Side-chain substitutions in a minibinder against YizB

The target was the putative DNA-binding protein YizB from Actinomycetes, possibly a single domain of it: MTAERDPWASQLRKGVLELAVLGLLADGPRYGSALVDELAGRPALAISPGTVYPLLARLAKGALVHTTWQESPVGPPRKYYALTDAGRTRLIDMAAAYRAVSHDLTDLLKDLPR

The starting design was a 65-residue, three-helix minibinder: HSEEEERDEKIAEALKEVARRLKKRFKSPETREAVLRFLEAEAAELLPEKKARETKRWLERFLRQ

Co-folded model of the target and the binder:
Amino acid sequence: MTAERDPWASQLRKGVLELAVLGLLADGPRYGSALVDELAGRPALAISPGTVYPLLARLAKGALVHTTWQESPVGPPRKYYALTDAGRTRLIDMAAAYRAVSHDLTDLLKDLPR
Amino acid sequence: HSEEEERDEKIAEALKEVARRLKKRFKSPETREAVLRFLEAEAAELLPEKKARETKRWLERFLRQ
Repeated sequence: MTAERDPWASQLRKGVLELAVLGLLADGPRYGSALVDELAGRPALAISPGTVYPLLARLAKGALVHTTWQESPVGPPRKYYALTDAGRTRLIDMAAAYRAVSHDLTDLLKDLPR
Repeated sequence: HSEEEERDEKIAEALKEVARRLKKRFKSPETREAVLRFLEAEAAELLPEKKARETKRWLERFLRQ
């Protein structure tokens, strides 16, 4: 029926998206297209390319990732993203915060009436 | 009727308690802002609109100092 409008999901997605992108980069540098593909393949995190690239730009502006251009023999250069030291610290802190919020809410709310 | 209000109050209290615990643990303004956004989303999901607005206002004042 009416498309699900979800204002709170916009706030949640921003926090979860940043954490997810930083987490994918923890294993090593990646192309932007690879990040989009990885997120699209995860149903809980599936989001559009139009959301991921502006986030990557913001992370680079904030010095949490850095970019290099890789030459391509068959096409234009591609952007390659890697965590900075600050980005790795941010990832660790945000992952701990997210885990703590999830754990504490689950614990404090487990005894709610049916 | 009053059971729903009691449930809503318990949820709001839990969100505030999480904020108190995590403010002590995490000092970075950026980390606190992420915590705030997550808790605001939970408030909007779990509480009726008026209670959610009240709870969000409290969380913002508390976590942003």

The site was largely helical and nonpolar. The binder's first helix lay along the target from Ala100 to Leu112, the following loop covered Ala96 and Ala97, and the second helix reached target Trp8, Leu12, Arg90, Tyr98, Val101 and Leu105. All structures and binding effects were computed, not measured, and may be mistaken. Each mutant was made from, and compared with, the best design so far, called the incumbent.

Arg37Glu/Phe38Trp changed two neighbours in the binder's second helix. Arg37 had grazed target Lys14 and Gly15, while Phe38 had rested on Tyr98 and Val101. The predicted strength of binding shrank sharply. No reliable pose emerged, and the charge reversal could not be separated from the larger ring.

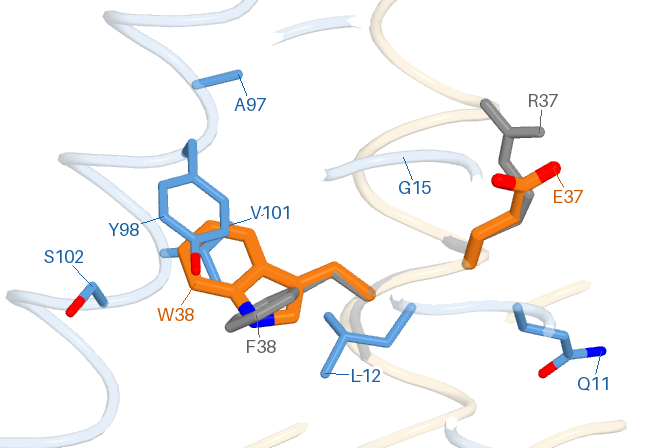
Arg37Glu/Phe38Trp laid onto the incumbent's pose, with old side chains gray, new ones orange and target residues, including Gly15, Tyr98 and Val101, blue. Throughout, dashed lines are the polar contacts of just the one model drawn; the text goes by what most predictions agree on, which may be fewer bonds.

Ala34Leu enlarged a second-helix residue that lightly touched target Met94. Binding probably deteriorated, according to the prediction. The mutant could not be placed with confidence, leaving the cause unclear.

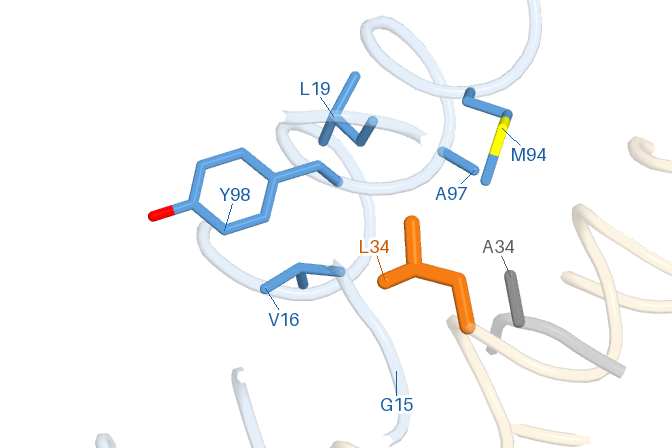
Ala34Leu beside target Met94, Ala97 and Tyr98.

Phe26Val removed the loop's aromatic ring from target Ala96 and Ala97. One would expect this mutant to bind far more weakly than the incumbent. Its pose was uncertain, but valine may have been too short to cover the flat alanine surface.

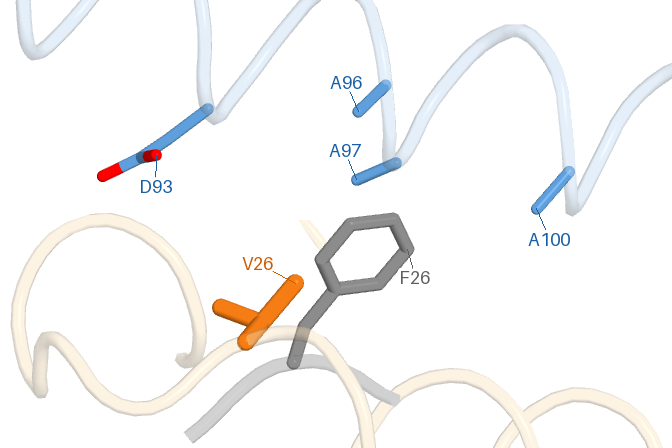
Phe26Val beside target Ala96, Ala97 and Ala100.

Thr31Met/Arg37Met replaced two polar second-helix residues. Thr31 had only brushed target Arg90, Asp93 and Ala97, as Arg37 had Lys14 and Gly15. Predicted binding was enhanced, and this mutant became the incumbent. Binder Met31 settled against Asp93 and Ala97, and Met37 against Gly15. Binder Phe38 gained target Met94, while Val18 lost target Val101 and Phe26 lost Ala96. Flexible, nonpolar side chains plausibly fitted this edge better, though neither substitution could be credited alone.

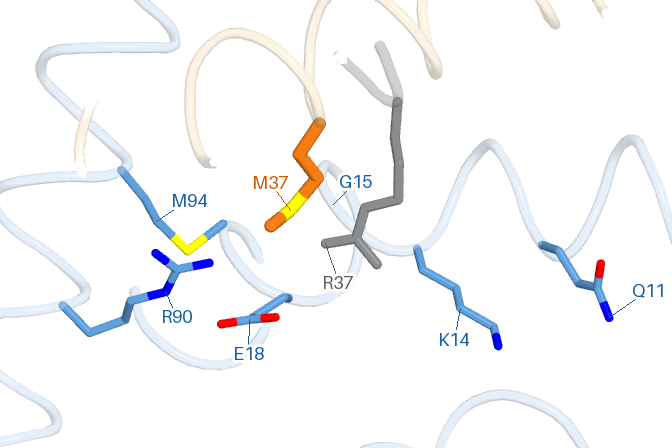
Arg37Met beside target Lys14, Gly15 and Met94.

Lys10Ile/Arg21Phe altered the first helix, where Lys10 had leaned on target Leu112 and Arg21 on Leu108. So edited, the binder was predicted to bind much less strongly. No dependable pose explained the loss, but nearby leucines evidently did not guarantee a benefit from greater hydrophobicity.

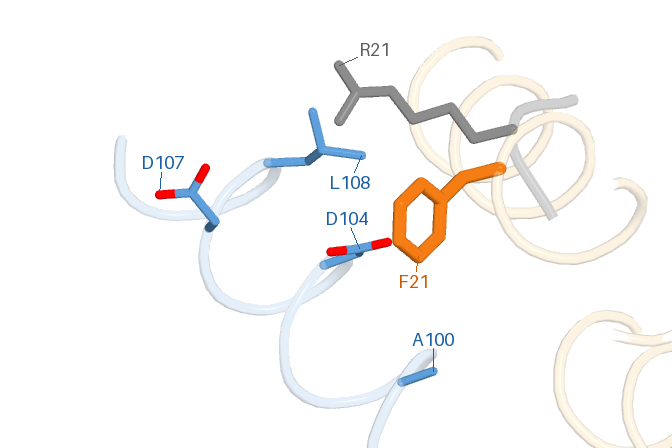
Arg21Phe beside target Asp104, Asp107 and Leu108.

Phe26Ile/Met31His exchanged the ring lying on target Ala100 and the methionine lying on Asp93 and Ala97. The computed strength of binding fell steeply, and the pose was unresolved. The result echoed the earlier loss with a branched residue at position 26, although histidine may also have contributed.

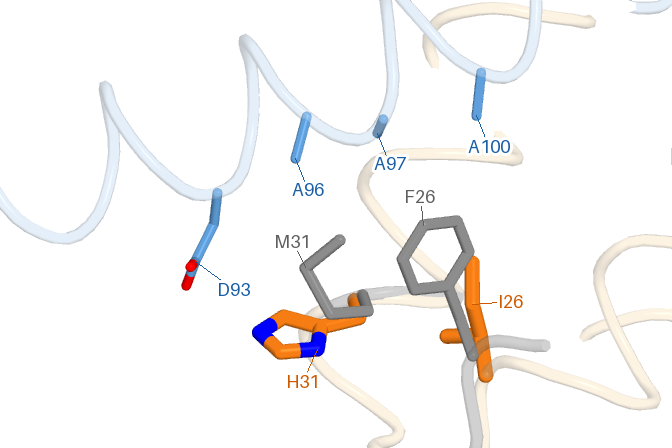
Phe26Ile/Met31His laid onto the incumbent's pose near target Asp93, Ala97 and Ala100.

Leu39Phe put a ring where a second-helix leucine had met target Val101. In the model, binding deteriorated greatly. No trustworthy pose was found; perhaps this position lacked room for a rigid aromatic group.

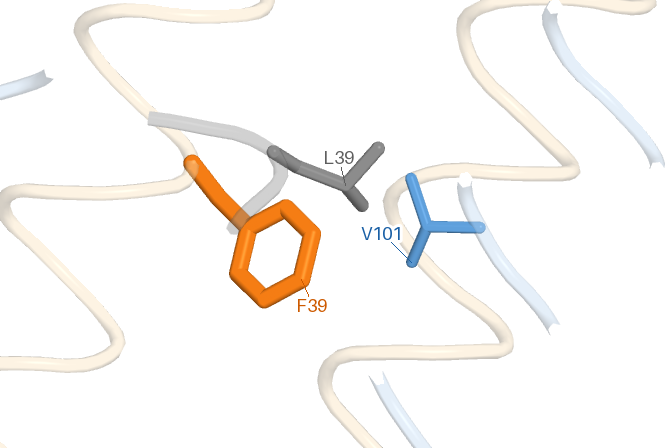
Leu39Phe beside target Val101.

Leu22Phe made the same exchange in the first helix, opposite target Ala100 and Val101. This mutant was expected to bind far more weakly than the incumbent. Its placement was also uncertain, and crowding against the target helix was one possible cause.

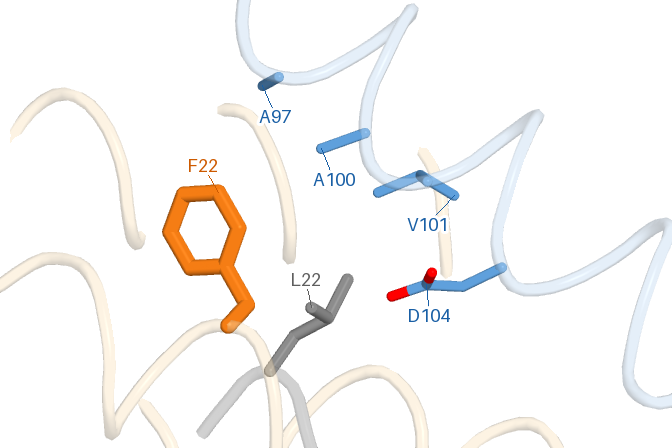
Leu22Phe beside target Ala100, Val101 and Asp104.

Lys56Ala shortened a third-helix residue that had lain against target Trp8. Modelled binding was enhanced, and the substitution was carried forward. Ala56 made no steady target contact in this model, but binder Ala52 now met Trp8. Removing the long, charged chain may have let the helix fit more closely around the indole ring.

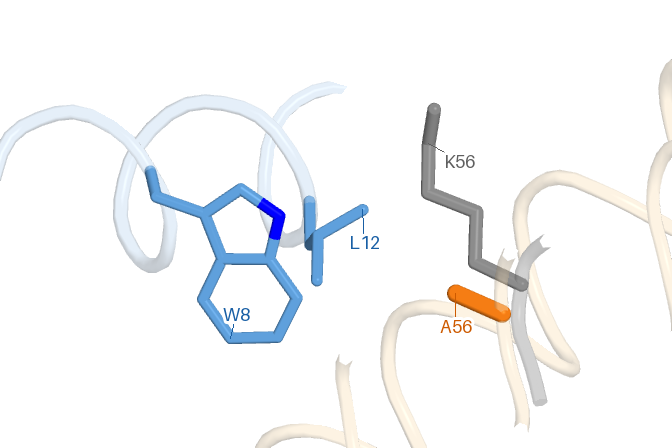
Lys56Ala beside target Trp8 and Leu12.

Met37Ile introduced branching where the binder's methionine had spanned target Gly15 and Met94. With this change, the binder was predicted to bind about as strongly, and the incumbent stayed. Isoleucine kept only Gly15, suggesting that reaching Met94 from here was dispensable.

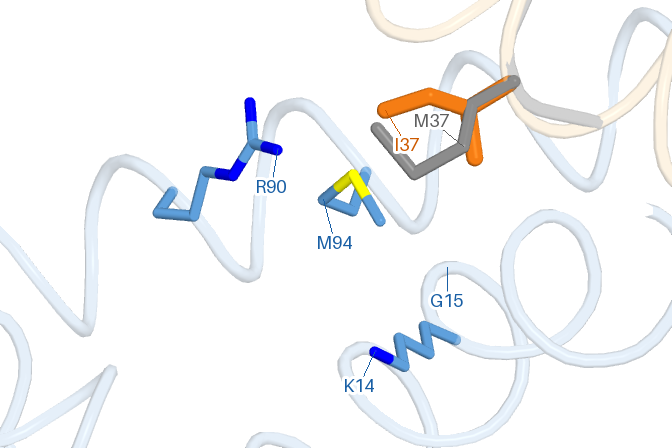
Met37Ile beside target Gly15 and Met94.

Leu15Val trimmed a first-helix residue resting on target Leu105. The predicted strength of binding remained about the same, and leucine was retained. Valine only skimmed Leu105, so close packing here apparently mattered little.

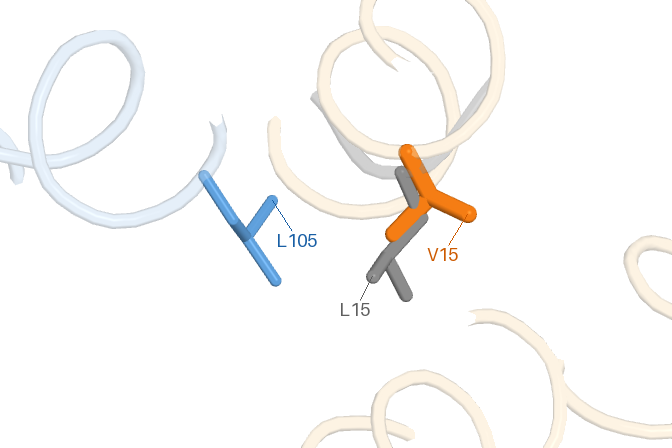
Leu15Val beside target Leu105.

Ala34Leu was tried again, with the binder's alanine now just touching target Ala97. Binding probably improved, by the prediction, and the mutant became the incumbent. Leu34 pressed against target Asp93 and Met94, and a close approach of like charges between binder Arg7 and target Arg114 disappeared. Since the same substitution had fared worse earlier, its value seemed to depend on the intervening changes, perhaps the neighbouring methionines.

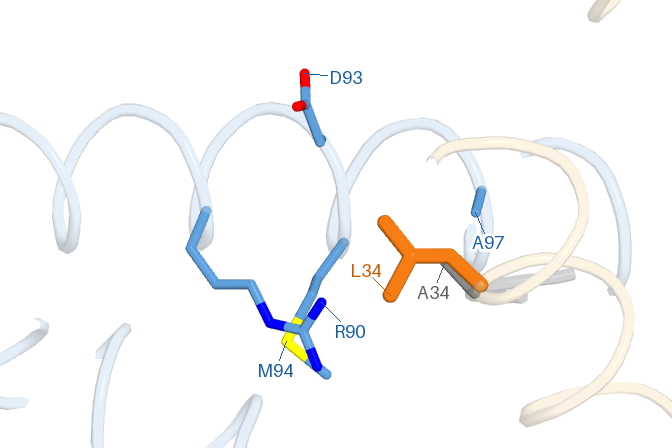
Ala34Leu beside target Asp93, Met94 and Ala97.

Val18Phe enlarged a first-helix residue seated on target Asp104 and Leu105. One would expect much weaker binding than with the incumbent. The ring kept both partners and added Leu108, but binder Arg7, Ala14 and Leu15 lost target Leu112, Leu109 and Leu105, respectively. The extra bulk may have propped the helix away from the target.

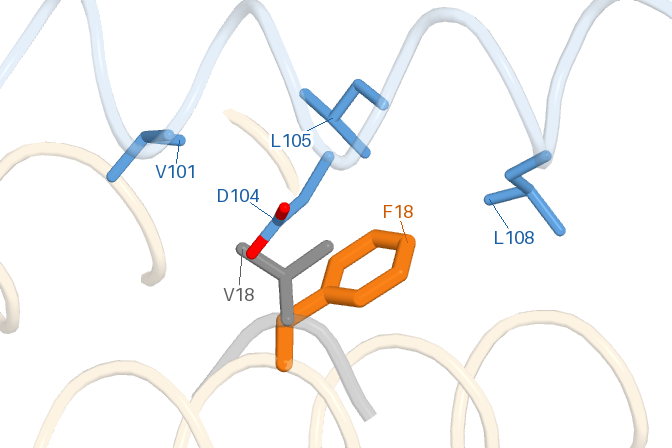
Val18Phe beside target Asp104, Leu105 and Leu108.

Met31Trp replaced the binder methionine lying along target Asp93. Predicted binding was diminished. Tryptophan touched Ala97 instead, and its rigid ring presumably followed this surface less well than a flexible chain.

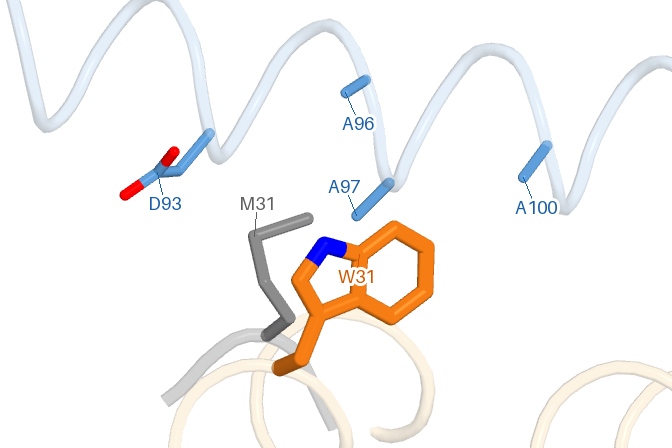
Met31Trp beside target Asp93, Ala96 and Ala97.

Leu39Tyr revisited the binder leucine facing target Val101. Edited this way, the binder was expected to bind far less strongly. Tyrosine kept Val101, while binder Val18 gained target Leu108 and Val35 gained Ala97. These contacts did not explain the loss, although both rings tried here had fared poorly.

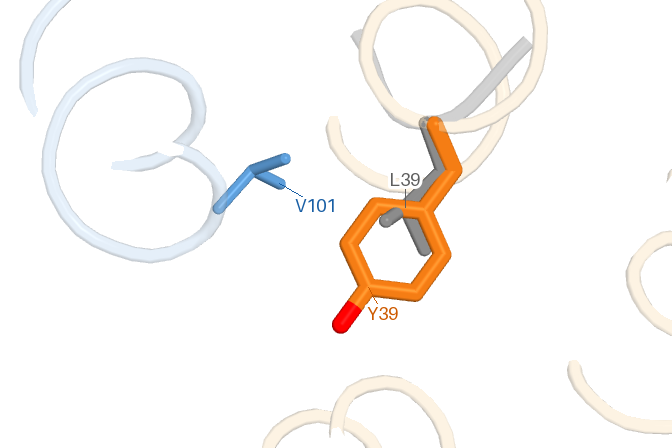
Leu39Tyr beside target Val101.

Val35Glu/Leu46Glu charged two second-helix positions. Val35 had lightly touched target Ala97 and Val101, and Leu46 had grazed Leu105 and Leu109. The computed strength of binding shrank greatly, and no reliable pose remained. Either carboxylate might have been costly to bury beside nonpolar groups.

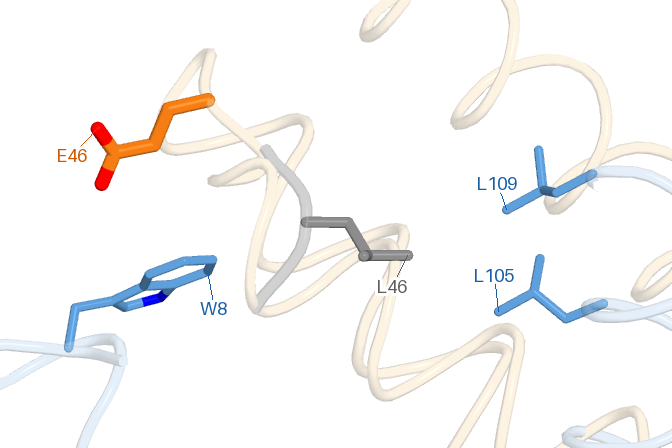
Leu46Glu laid onto the incumbent's pose near target Trp8, Leu105 and Leu109.

Lys10Arg kept the positive charge of the binder residue leaning on target Leu112. Predicted binding persisted essentially unchanged, and the incumbent stood. Arginine also met Leu112, probably because its long stem could serve as lysine's had.

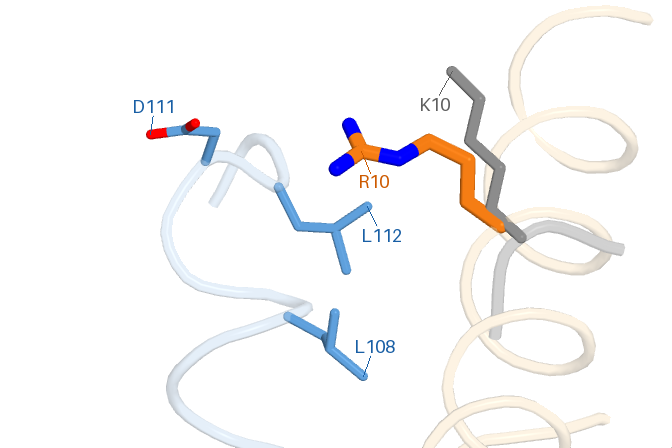
Lys10Arg beside target Leu108, Asp111 and Leu112.

Leu34Asp placed an acid where the binder's leucine had covered target Asp93 and Met94. One would expect this mutant to bind more weakly than the incumbent. Aspartate formed a salt bridge with target Arg90, which apparently did not repay the lost packing.

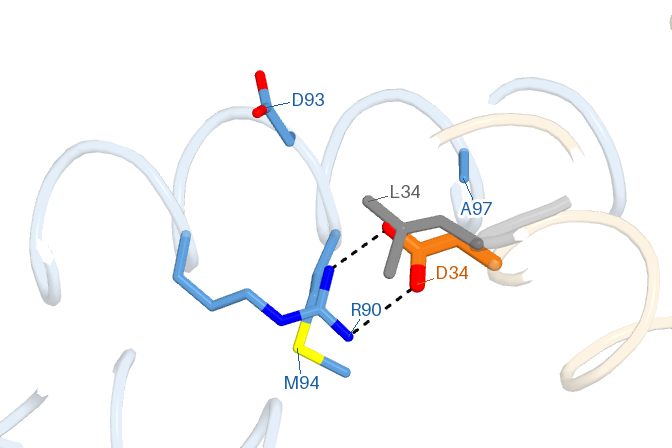
Leu34Asp beside target Arg90, Asp93 and Met94.

The best design overall carried Thr31Met/Ala34Leu/Arg37Met/Lys56Ala, had a confidently modelled interface and was predicted to bind far better than the start: HSEEEERDEKIAEALKEVARRLKKRFKSPEMRELVLMFLEAEAAELLPEKKARETARWLERFLRQ

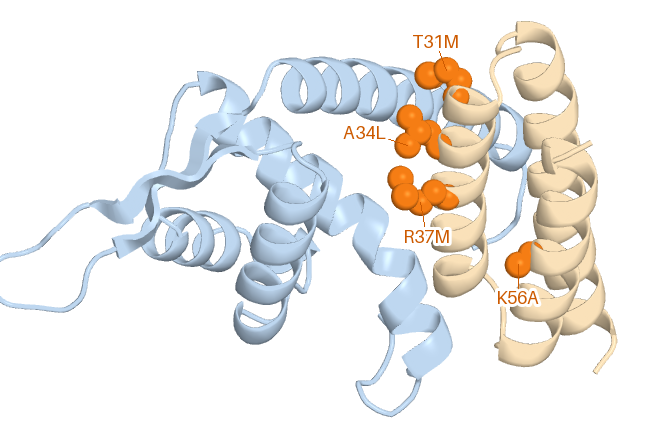
The whole final complex, with the target pale blue, the binder pale orange and side chains differing from the start as orange spheres.

The predictions favored nonpolar side chains of closely matched size. Binder Phe38 sat centrally, among target Val16, Leu19, Met94, Ala97, Tyr98 and Val101. Binder Val18, Leu22 and Leu39 lined the target helix from Ala100 to Leu105, where aliphatic residues were much preferred to aromatic ones, whereas loop position 26 favored phenylalanine over a small branched residue.

Near target Gly15, Asp93 and Met94, the favored binder combination was Met31, Leu34 and either methionine or isoleucine at 37, with the leucine helping only in the later background. Beside target Trp8, alanine was preferred to lysine at binder position 56, and it touched the ring in the final model. Position 10 accepted lysine or arginine, and position 15 leucine or valine. The predictions argued against rings at 18, 22 and 39, tryptophan at 31, paired acids at 35 and 46, and trading the packing at 34 for a salt bridge.